# Substitutions in a minibinder directed against acylphosphatase

The target was an acylphosphatase from Micrococcaceae.

Target sequence: MSPHYIGTMADAADHDAGQDVRLRARVEGVVQAVGFRYWTVRKAEELSLTGTVRNEDDGTVAVVVEGPQSVVLEFRRWLGSDDAPGRVDHVEESVSPATGEFSSFDVVY

Starting minibinder: FSEEEERKAREIEKLKKGYPKIAFENILKYKDPEILRIIELPTPLGTLLFIIVEKDGKSYYTFIDVSDLPEKERNLLMKIIKKYQ

A model of the two together, with the target as the first chain:
């Protein structure tokens, strides 16, 4: 009896390929008044992600994105990269299944 | 985004590759900052400035979202920009 014969690895990968996730991120650092919201909108639109970005009263930026897991991961790498504006010192994040509630990526206030 | 906004955004992305990034707050601490280039990017969120500045013989870039600035910092920025022109 061979578990390899079931083809589970290839079939399982195909089943997971289109599953959307939600990333919720609280971005800490020098991230307000530095164009962070603008460039976040542009990156999300480049990657065809939906969600929101918001300045918080405590000086952080709250980001929610939804989309395919691999694309959301690419977005997350950008948030922590030197290409993102300002200076990102820490990102507090969680990942959950996408809700599908967003039709675009927008700044909220 | 408009065609003009897209053209400016592409120009900015190209220019910033030539310079390290500097925090905007550090620019306000300069006695007499040397601004080498300003690009104004009007966006739906307000005016975004891309600035190339010289400090201690080195050049850096920064972004400033004018709509997000407290009034004191905005006024200081405007004085600096006026001197550039």
């Amino acid at each position: 009896m061979s578990p390899h014969y079931i083809g589970t690895m290839a079939d399982a990968a195909d089943h997971d390929a289109g599953q959307d996730v939600r990333l919720r991120a609280r971005v800490e650092g020098v991230v307000q008044a530095v164009g962070f919201r603008y460039w976040t909108v542009r990156k999300a639109e480049e990657l065809s992600l939906t969600g929101t970005v918001r300045n918080e009263d405590d000086g952080t930026v709250a980001v929610v994105v939804e989309g395919p897991q691999s694309v959301v991961l690419e977005f997350r790498r950008w948030l922590g990269s030197d290409d993102a504006p300002g200076r990102v010192d820490h990102v507090e994040e969680s990942v959950s299944p996408a809700t599908g509630e967003f039709s675009s990526f927008d700044v909220v206030y | 985004f408009s065609e003009e906004e897209e053209r400016k955004a592409r120009e900015i992305e190209k220019l910033k590759k030539g310079y390290p990034k500097i925090a905007f707050e550090n620019i306000l601490k300069y006695k007499d900052p040397e601004i080498l280039r300003i690009i104004e990017l009007p966006t739906p969120l307000g005016t975004l400035l891309f600035i190339i500045v010289e400090k201690d013989g080195k050049s850096y870039y920064t972004f400033i979202d004018v709509s997000d600035l407290p009034e004191k910092e905005r006024n200081l920025l405007m004085k600096i920009i006026k001197k550039y022109q």

All structures and binding changes were computational predictions, not measurements.

## 1. Ile38Val

Binder Ile38, in the first strand, made no persistent contact with the target. The sequence containing Ile38Val was predicted to bind as tightly as the starting design, which remained the template, the best design so far and the basis for the next. Valine was equally uninvolved in the interface.

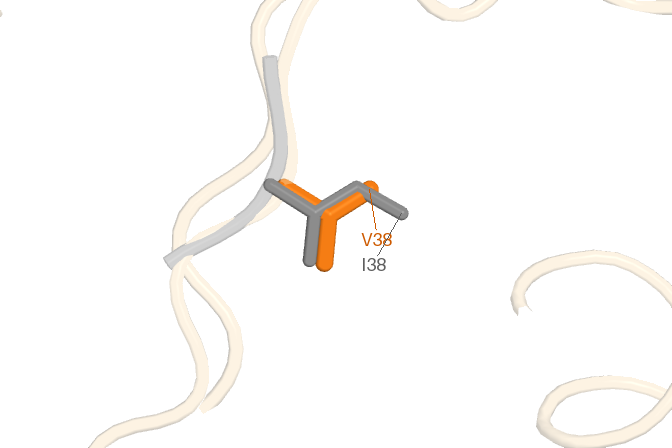
Ile38Val, with the old side chain in gray and the new in orange; target residues, otherwise blue, are too distant to appear. Throughout, dashed lines are the polar contacts of just the one model drawn; the discussion ignores those that don't recur across predictions.

## 2. Glu13Lys/Ile22Val

In the binder's first helix, Glu13 lay against target Trp39, while loop residue Ile22 had no regular partner. For this binder, Glu13Lys/Ile22Val was computed to be binding-neutral and was not retained. Lys13 still met Trp39, and binder Lys16 gained a salt bridge to target Asp83. Repulsion between Lys13 and nearby target Arg42 may have offset that gain.

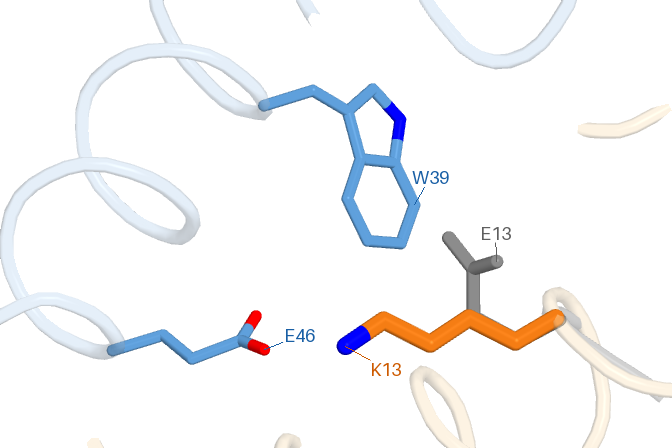
Glu13Lys with target Trp39 and Glu46.

## 3. Glu5Gln

Glu5, in the binder's first helix, rested against target Tyr38 and hydrogen-bonded to it. The prediction for Glu5Gln was weaker binding, so glutamate stayed. Gln5 held no lasting contact, and binder Phe1 shifted from target Glu45 to Val41. Since the two side chains are similar in size, the charged carboxylate was probably what mattered, being a stronger acceptor for the tyrosine hydroxyl.

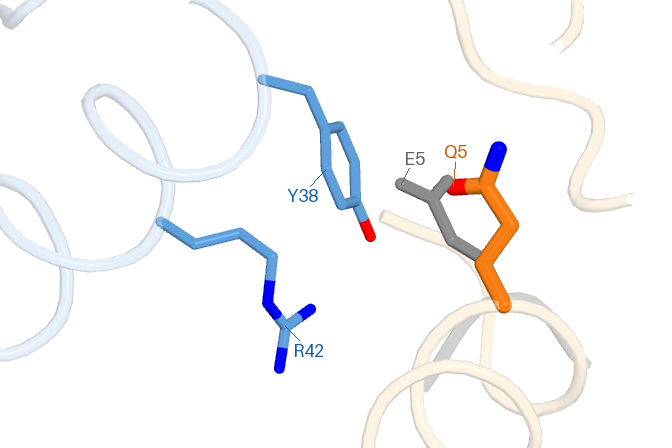
Glu5Gln with target Tyr38 and Arg42.

## 4. Ala9Glu

One helical turn further along the binder, Ala9 touched target Trp39. Against the target, the Ala9Glu form was predicted to perform on a par with the template, which was kept. Glu9 added a hydrogen bond to target Tyr38 and a salt bridge to Arg42, but binder Glu5 lost its hold on Tyr38. The new glutamate appeared largely to take over an existing role.

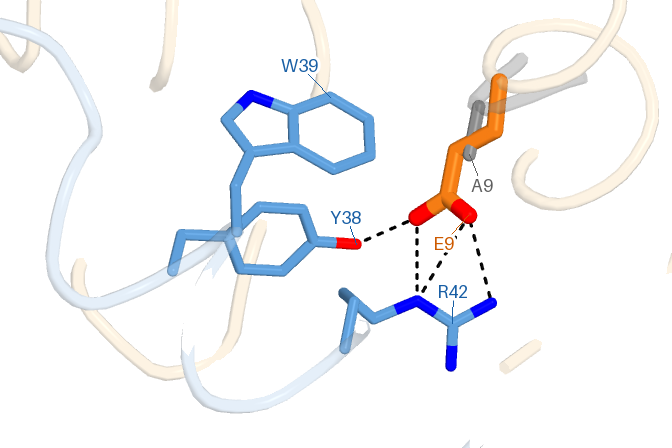
Ala9Glu with target Tyr38, Trp39 and Arg42.

## 5. Ala9Val

Binder Ala9, whose methyl group met target Trp39, was next replaced by valine. The sequence containing Ala9Val was predicted to bind more tightly and became the template. Val9 reached both Trp39 and Arg42 of the target, and binder Glu5 gained a salt bridge to Arg42, although binder Phe1 and Glu13 lost contact with target Tyr38 and Trp39, respectively. A compact branched group probably filled the space beside the indole ring while leaving the arginine well placed for pairing.

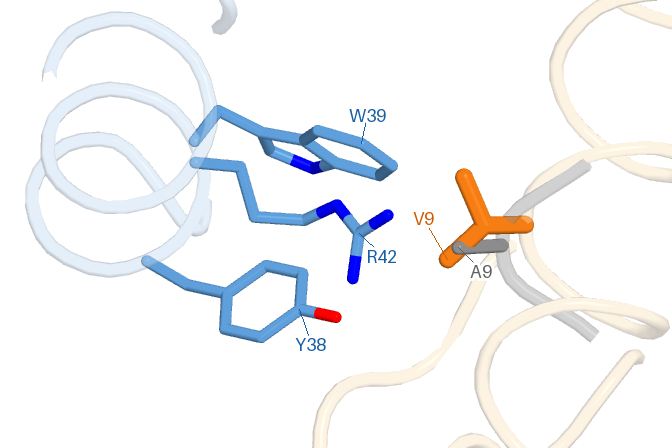
Ala9Val with target Tyr38, Trp39 and Arg42.

## 6. Thr43Tyr

Thr43, in the loop following the binder's first strand, lay against target Tyr38. For this binder, Thr43Tyr greatly hindered predicted binding and was discarded. Tyr43 touched target Val107 as well as Tyr38, but binder Lys21 lost its polar bonds to target Asp82 and Ala84. Accommodating the large ring may have shifted the binder, adding local contacts at the expense of an anchor elsewhere.

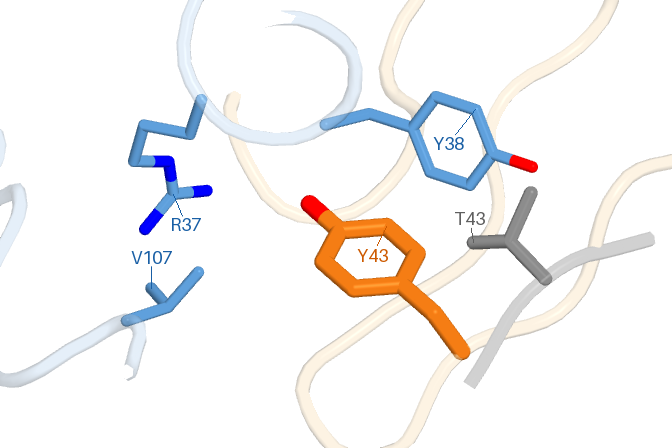
Thr43Tyr with target Arg37, Tyr38 and Val107.

## 7. Val9Ile

Binder Val9 sat against target Trp39 and Arg42. For Val9Ile, the computed verdict was worse binding, and valine was retained. Isoleucine kept the same partners, but the salt bridge from binder Glu5 to target Arg42 disappeared. The position seemed to have a narrow optimum among nonpolar residues, with alanine too short to reach the arginine and isoleucine large enough to disturb it.

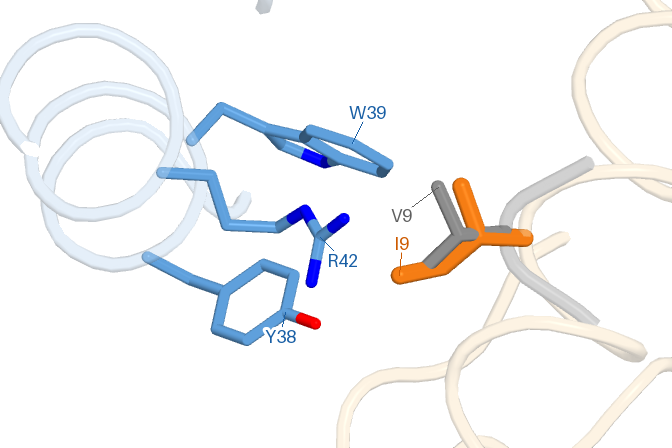
Val9Ile with target Tyr38, Trp39 and Arg42.

## 8. Leu48Val/Asp65Met

Leu48, in the binder's second strand, contacted target Tyr38 and Trp39. Asp65, in the third, formed a backbone hydrogen bond with target Ala33 and a salt bridge with Arg37. The Leu48Val/Asp65Met form was predicted to perform worse than the template and was dropped.

Val48 no longer reached Trp39. Met65 preserved the backbone bond but lost the salt bridge, and binder Asp68 lost its hydrogen bond to target Ala33. Reduced aromatic contact, the missing charge or both could have been responsible.

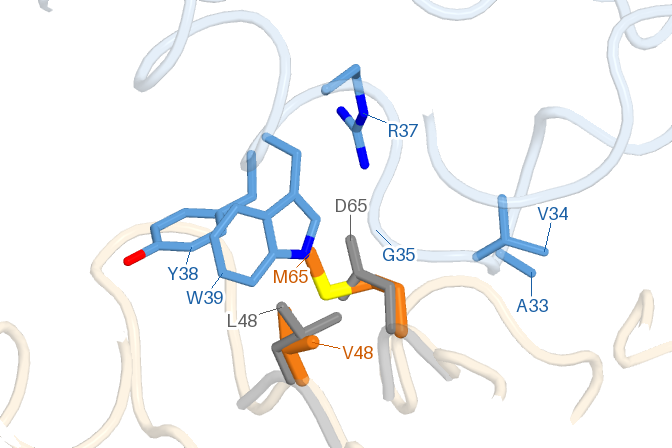
Leu48Val/Asp65Met with target Ala33, Arg37, Tyr38, Trp39 and neighboring residues.

## 9. Lys29Glu

Lys29, in the binder's second helix, had no stable contact with the target. The sequence containing Lys29Glu was modelled as binding more tightly and became the template. Glu29 also stayed off the interface, yet binder Lys21, Ala23 and Glu25 gained packing against target Asp82, Gly86 and Val30, respectively. The charge reversal may have helped indirectly by settling the preceding loop against the target.

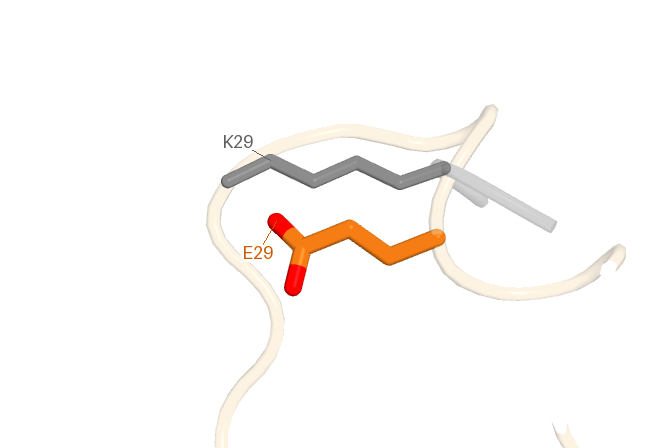
Lys29Glu, with no target residue near enough to be shown.

## 10. Thr43Val

Binder Thr43, adjoining target Tyr38, was exchanged for a residue of nearly identical shape. For this binder, Thr43Val severely hindered predicted binding and was not adopted. Val43 still touched Tyr38, but binder Lys21 and Ala23 lost packing against target Gly86, and Ala23 also left target Val30. Bulk alone could not explain the cost of both valine and tyrosine. Threonine's hydroxyl, close to the backbone, may have supported the loop's conformation.

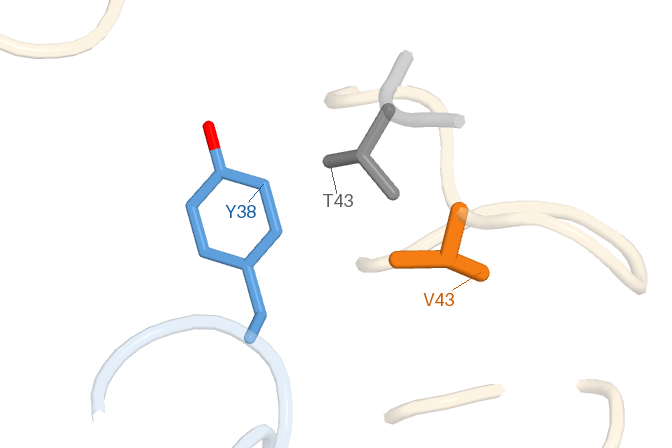
Thr43Val with target Tyr38.

## 11. Phe1His

The binder's N-terminal Phe1 leaned on target Arg42 and Glu45. The prediction for Phe1His was no appreciable difference, leaving the template unchanged. His1 traded that packing for a hydrogen bond to Glu45, apparently an even exchange.

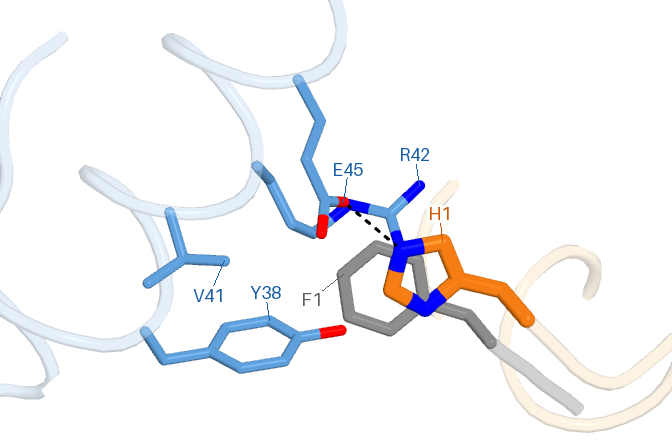
Phe1His with target Tyr38, Val41, Arg42 and Glu45.

## 12. Lys83Ala

Lys83, in the binder's third helix, did not consistently engage the target. The Lys83Ala form was computed to perform on a par with the template and was not carried forward. Alanine found no partner either, suggesting that this side chain mattered little to recognition.

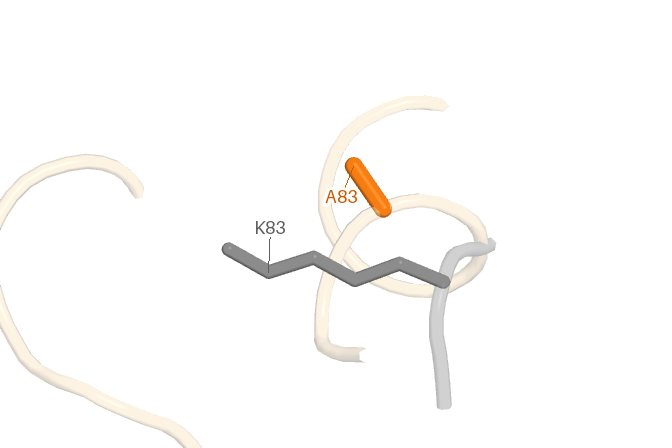
Lys83Ala, with no target residue close enough to appear.

## 13. Leu45Met/Asp68Ala

Both binder positions lay in loops. Leu45 contacted target Arg37, Tyr38 and Val107, while Asp68 formed a salt bridge with target Arg37 and hydrogen bonds with Asn55 and the Ala33 backbone. The sequence containing Leu45Met/Asp68Ala was predicted to bind more loosely and was set aside.

Met45 retained leucine's partners, whereas Ala68 kept only nonpolar contact with Ala33. Removal of the carboxylate was the more evident explanation, although neither substitution was examined alone.

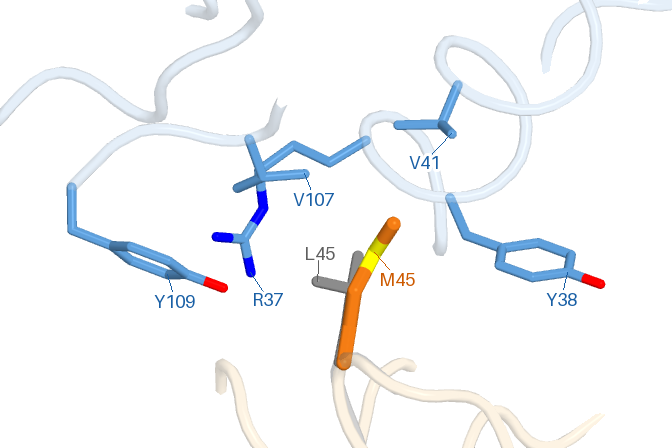
Leu45Met with target Arg37, Tyr38, Val41, Val107 and Tyr109.

## 14. Phe63Tyr

Phe63, in the binder's third strand, rested on target Trp39. For this binder, Phe63Tyr was predicted to be binding-neutral, and phenylalanine stayed. Tyr63 maintained that contact and also reached target Val34 and Pro85. The shared aromatic ring probably supplied most of what the position contributed.

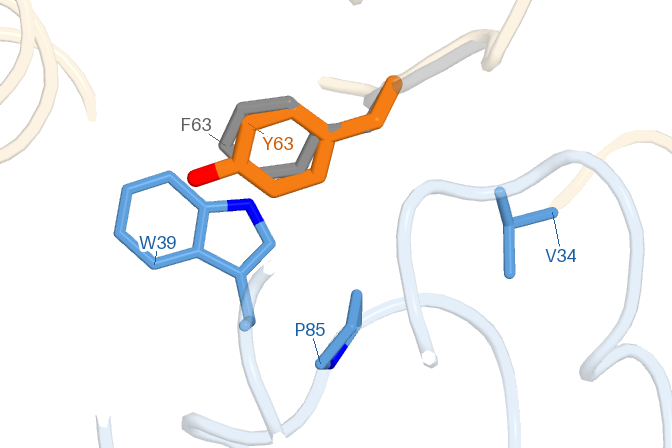
Phe63Tyr with target Val34, Trp39 and Pro85.

## 15. Glu5Trp

In the template, binder Glu5 hydrogen-bonded to target Tyr38 and paired with the charge of Arg42. For Glu5Trp, the computed verdict was far worse binding, and the design was discarded. Trp5 lay against both residues without either polar bond, and binder Val9 lost contact with Arg42. Together with the glutamine result, this suggested a need for a carboxylate that extra surface could not satisfy.

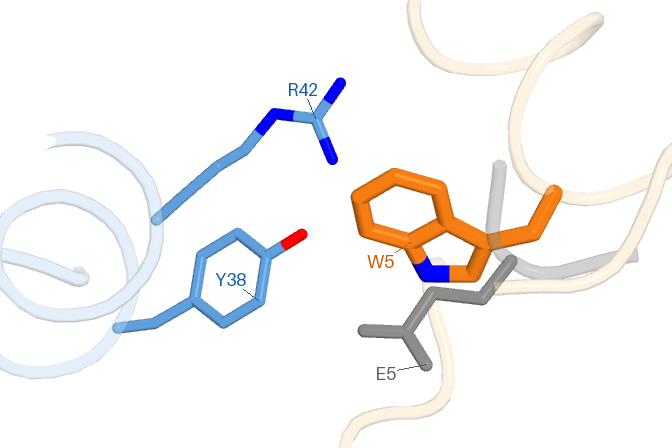
Glu5Trp with target Tyr38 and Arg42.

## 16. Phe1Met/Phe63Val

Binder Phe1 touched target Arg42 and Glu45, and binder Phe63 touched target Trp39. The Phe1Met/Phe63Val form was predicted to perform worse than the template and was not kept. Met1 retained only Arg42, and Val63 met target Val34 instead of Trp39. Binder Val9 also lost Trp39, and Glu5 lost its salt bridge. A need for a ring at position 63 would fit the tolerance of tyrosine, but a contribution from Phe1Met could not be excluded.

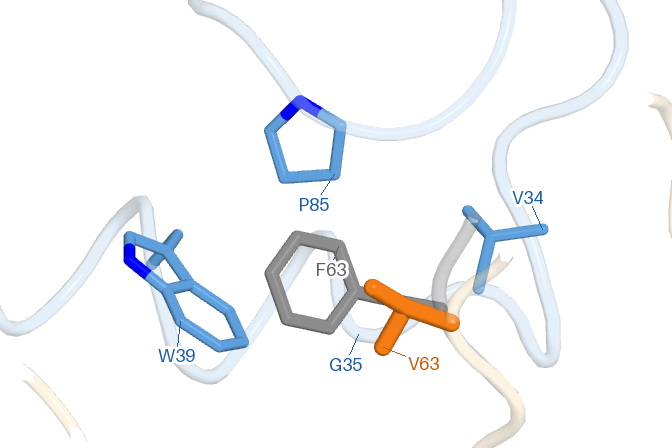
Phe63Val with target Val34, Gly35, Trp39 and Pro85.

## 17. Phe1His/Pro33Tyr

Binder Phe1, beside target Arg42 and Glu45, was replaced together with Pro33, a binder loop residue without a regular target partner. The sequence containing Phe1His/Pro33Tyr was predicted to bind more tightly and became the template. His1 hydrogen-bonded to Glu45, Tyr33 made no persistent contact, and binder Leu48 gained contact with target Gly35.

Because Phe1His alone had been neutral on the same template, the gain appeared to require Pro33Tyr, by itself or with histidine. The contacts did not reveal how it acted.

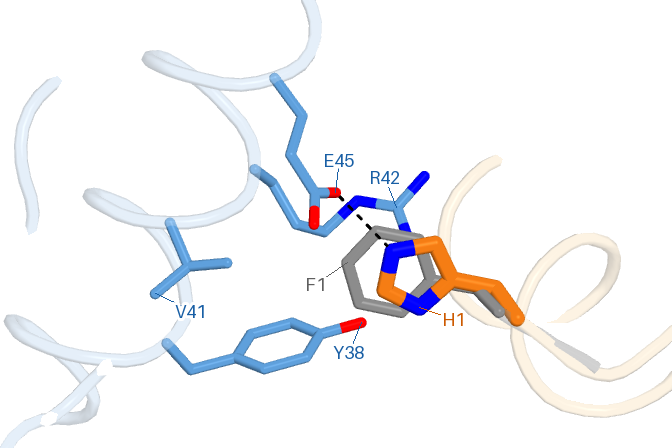
Phe1His with target Tyr38, Val41, Arg42 and Glu45.

## 18. Glu13Asp

Binder Glu13 now lay near the similarly charged target Asp83. For this binder, Glu13Asp was modelled as binding-neutral and was not adopted. The shorter Asp13 avoided that close approach but gained no partner, suggesting that the repulsion had cost little.

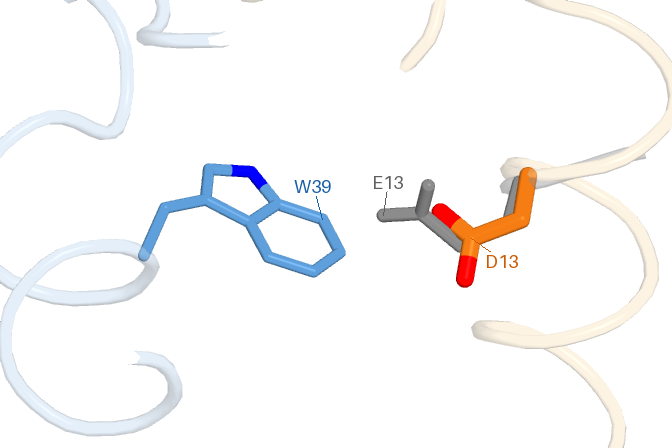
Glu13Asp with target Trp39.

## 19. Ile64Gly

Ile64, in the binder's third strand, only grazed target Ala33 and Val34. The prediction for Ile64Gly was weaker binding, so isoleucine remained. Gly64 still brushed Ala33, while binder Leu48 lost target Gly35 and binder Ile12 gained target Trp39. Glycine is flexible and a poor strand former, so it may have loosened the segment presenting binder Phe63 and Asp65.

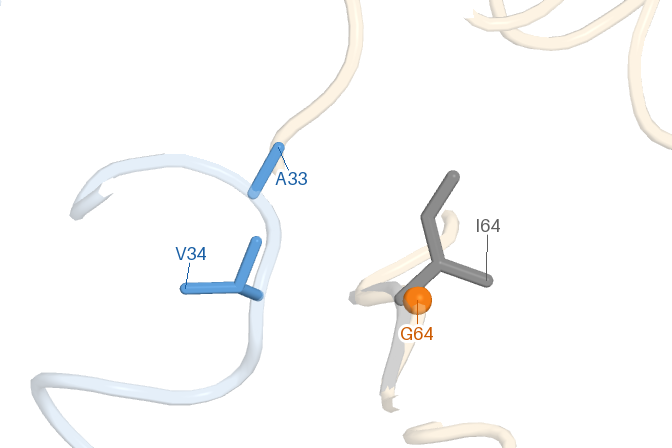
Ile64Gly with target Ala33 and Val34.

## The resulting design and the target's preferences

The best design was design 17, which had accumulated Phe1His/Ala9Val/Lys29Glu/Pro33Tyr. Its predicted binding was far better than that of the starting sequence, and its interface was modelled with confidence.

Final minibinder: HSEEEERKVREIEKLKKGYPKIAFENILEYKDYEILRIIELPTPLGTLLFIIVEKDGKSYYTFIDVSDLPEKERNLLMKIIKKYQ

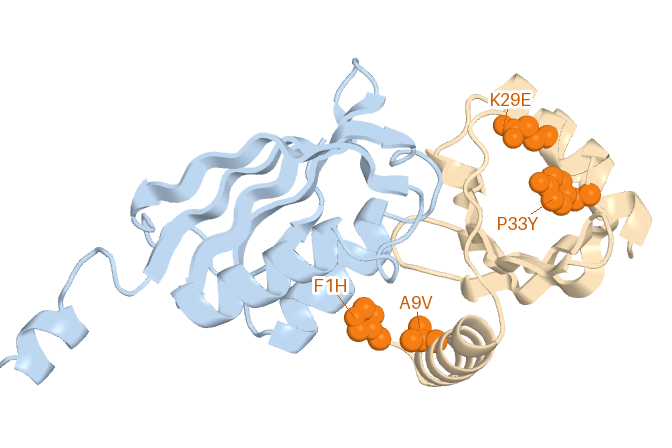
The final complex, with the target in pale blue, the binder in pale orange and the substituted side chains as orange spheres.

The predictions favored a closely fitted, mostly nonpolar surface around target Tyr38 and Trp39. The binder supplied it through valine at position 9, leucines at 41, 45 and 48, threonine at 43 and an aromatic ring at 63. Around this center, acidic residues suited the target's arginines: binder Glu5 and Glu6 paired with Arg42, and binder Asp65 and Asp68 with Arg37. Binder Lys16 and Lys21 held the target loop from Asp82 to Gly86, although neither was varied.

The changes most to be avoided were tyrosine or valine at binder position 43 and tryptophan at 5. Glutamine at 5, isoleucine at 9 and glycine at 64 were also disfavored, as were the paired substitutions that removed Phe63, Asp65 or Asp68. Away from the interface, the predictions favored binder Glu29 and, alongside His1, Tyr33. In general, a new local contact offered little predicted benefit when established polar bonds were lost with it.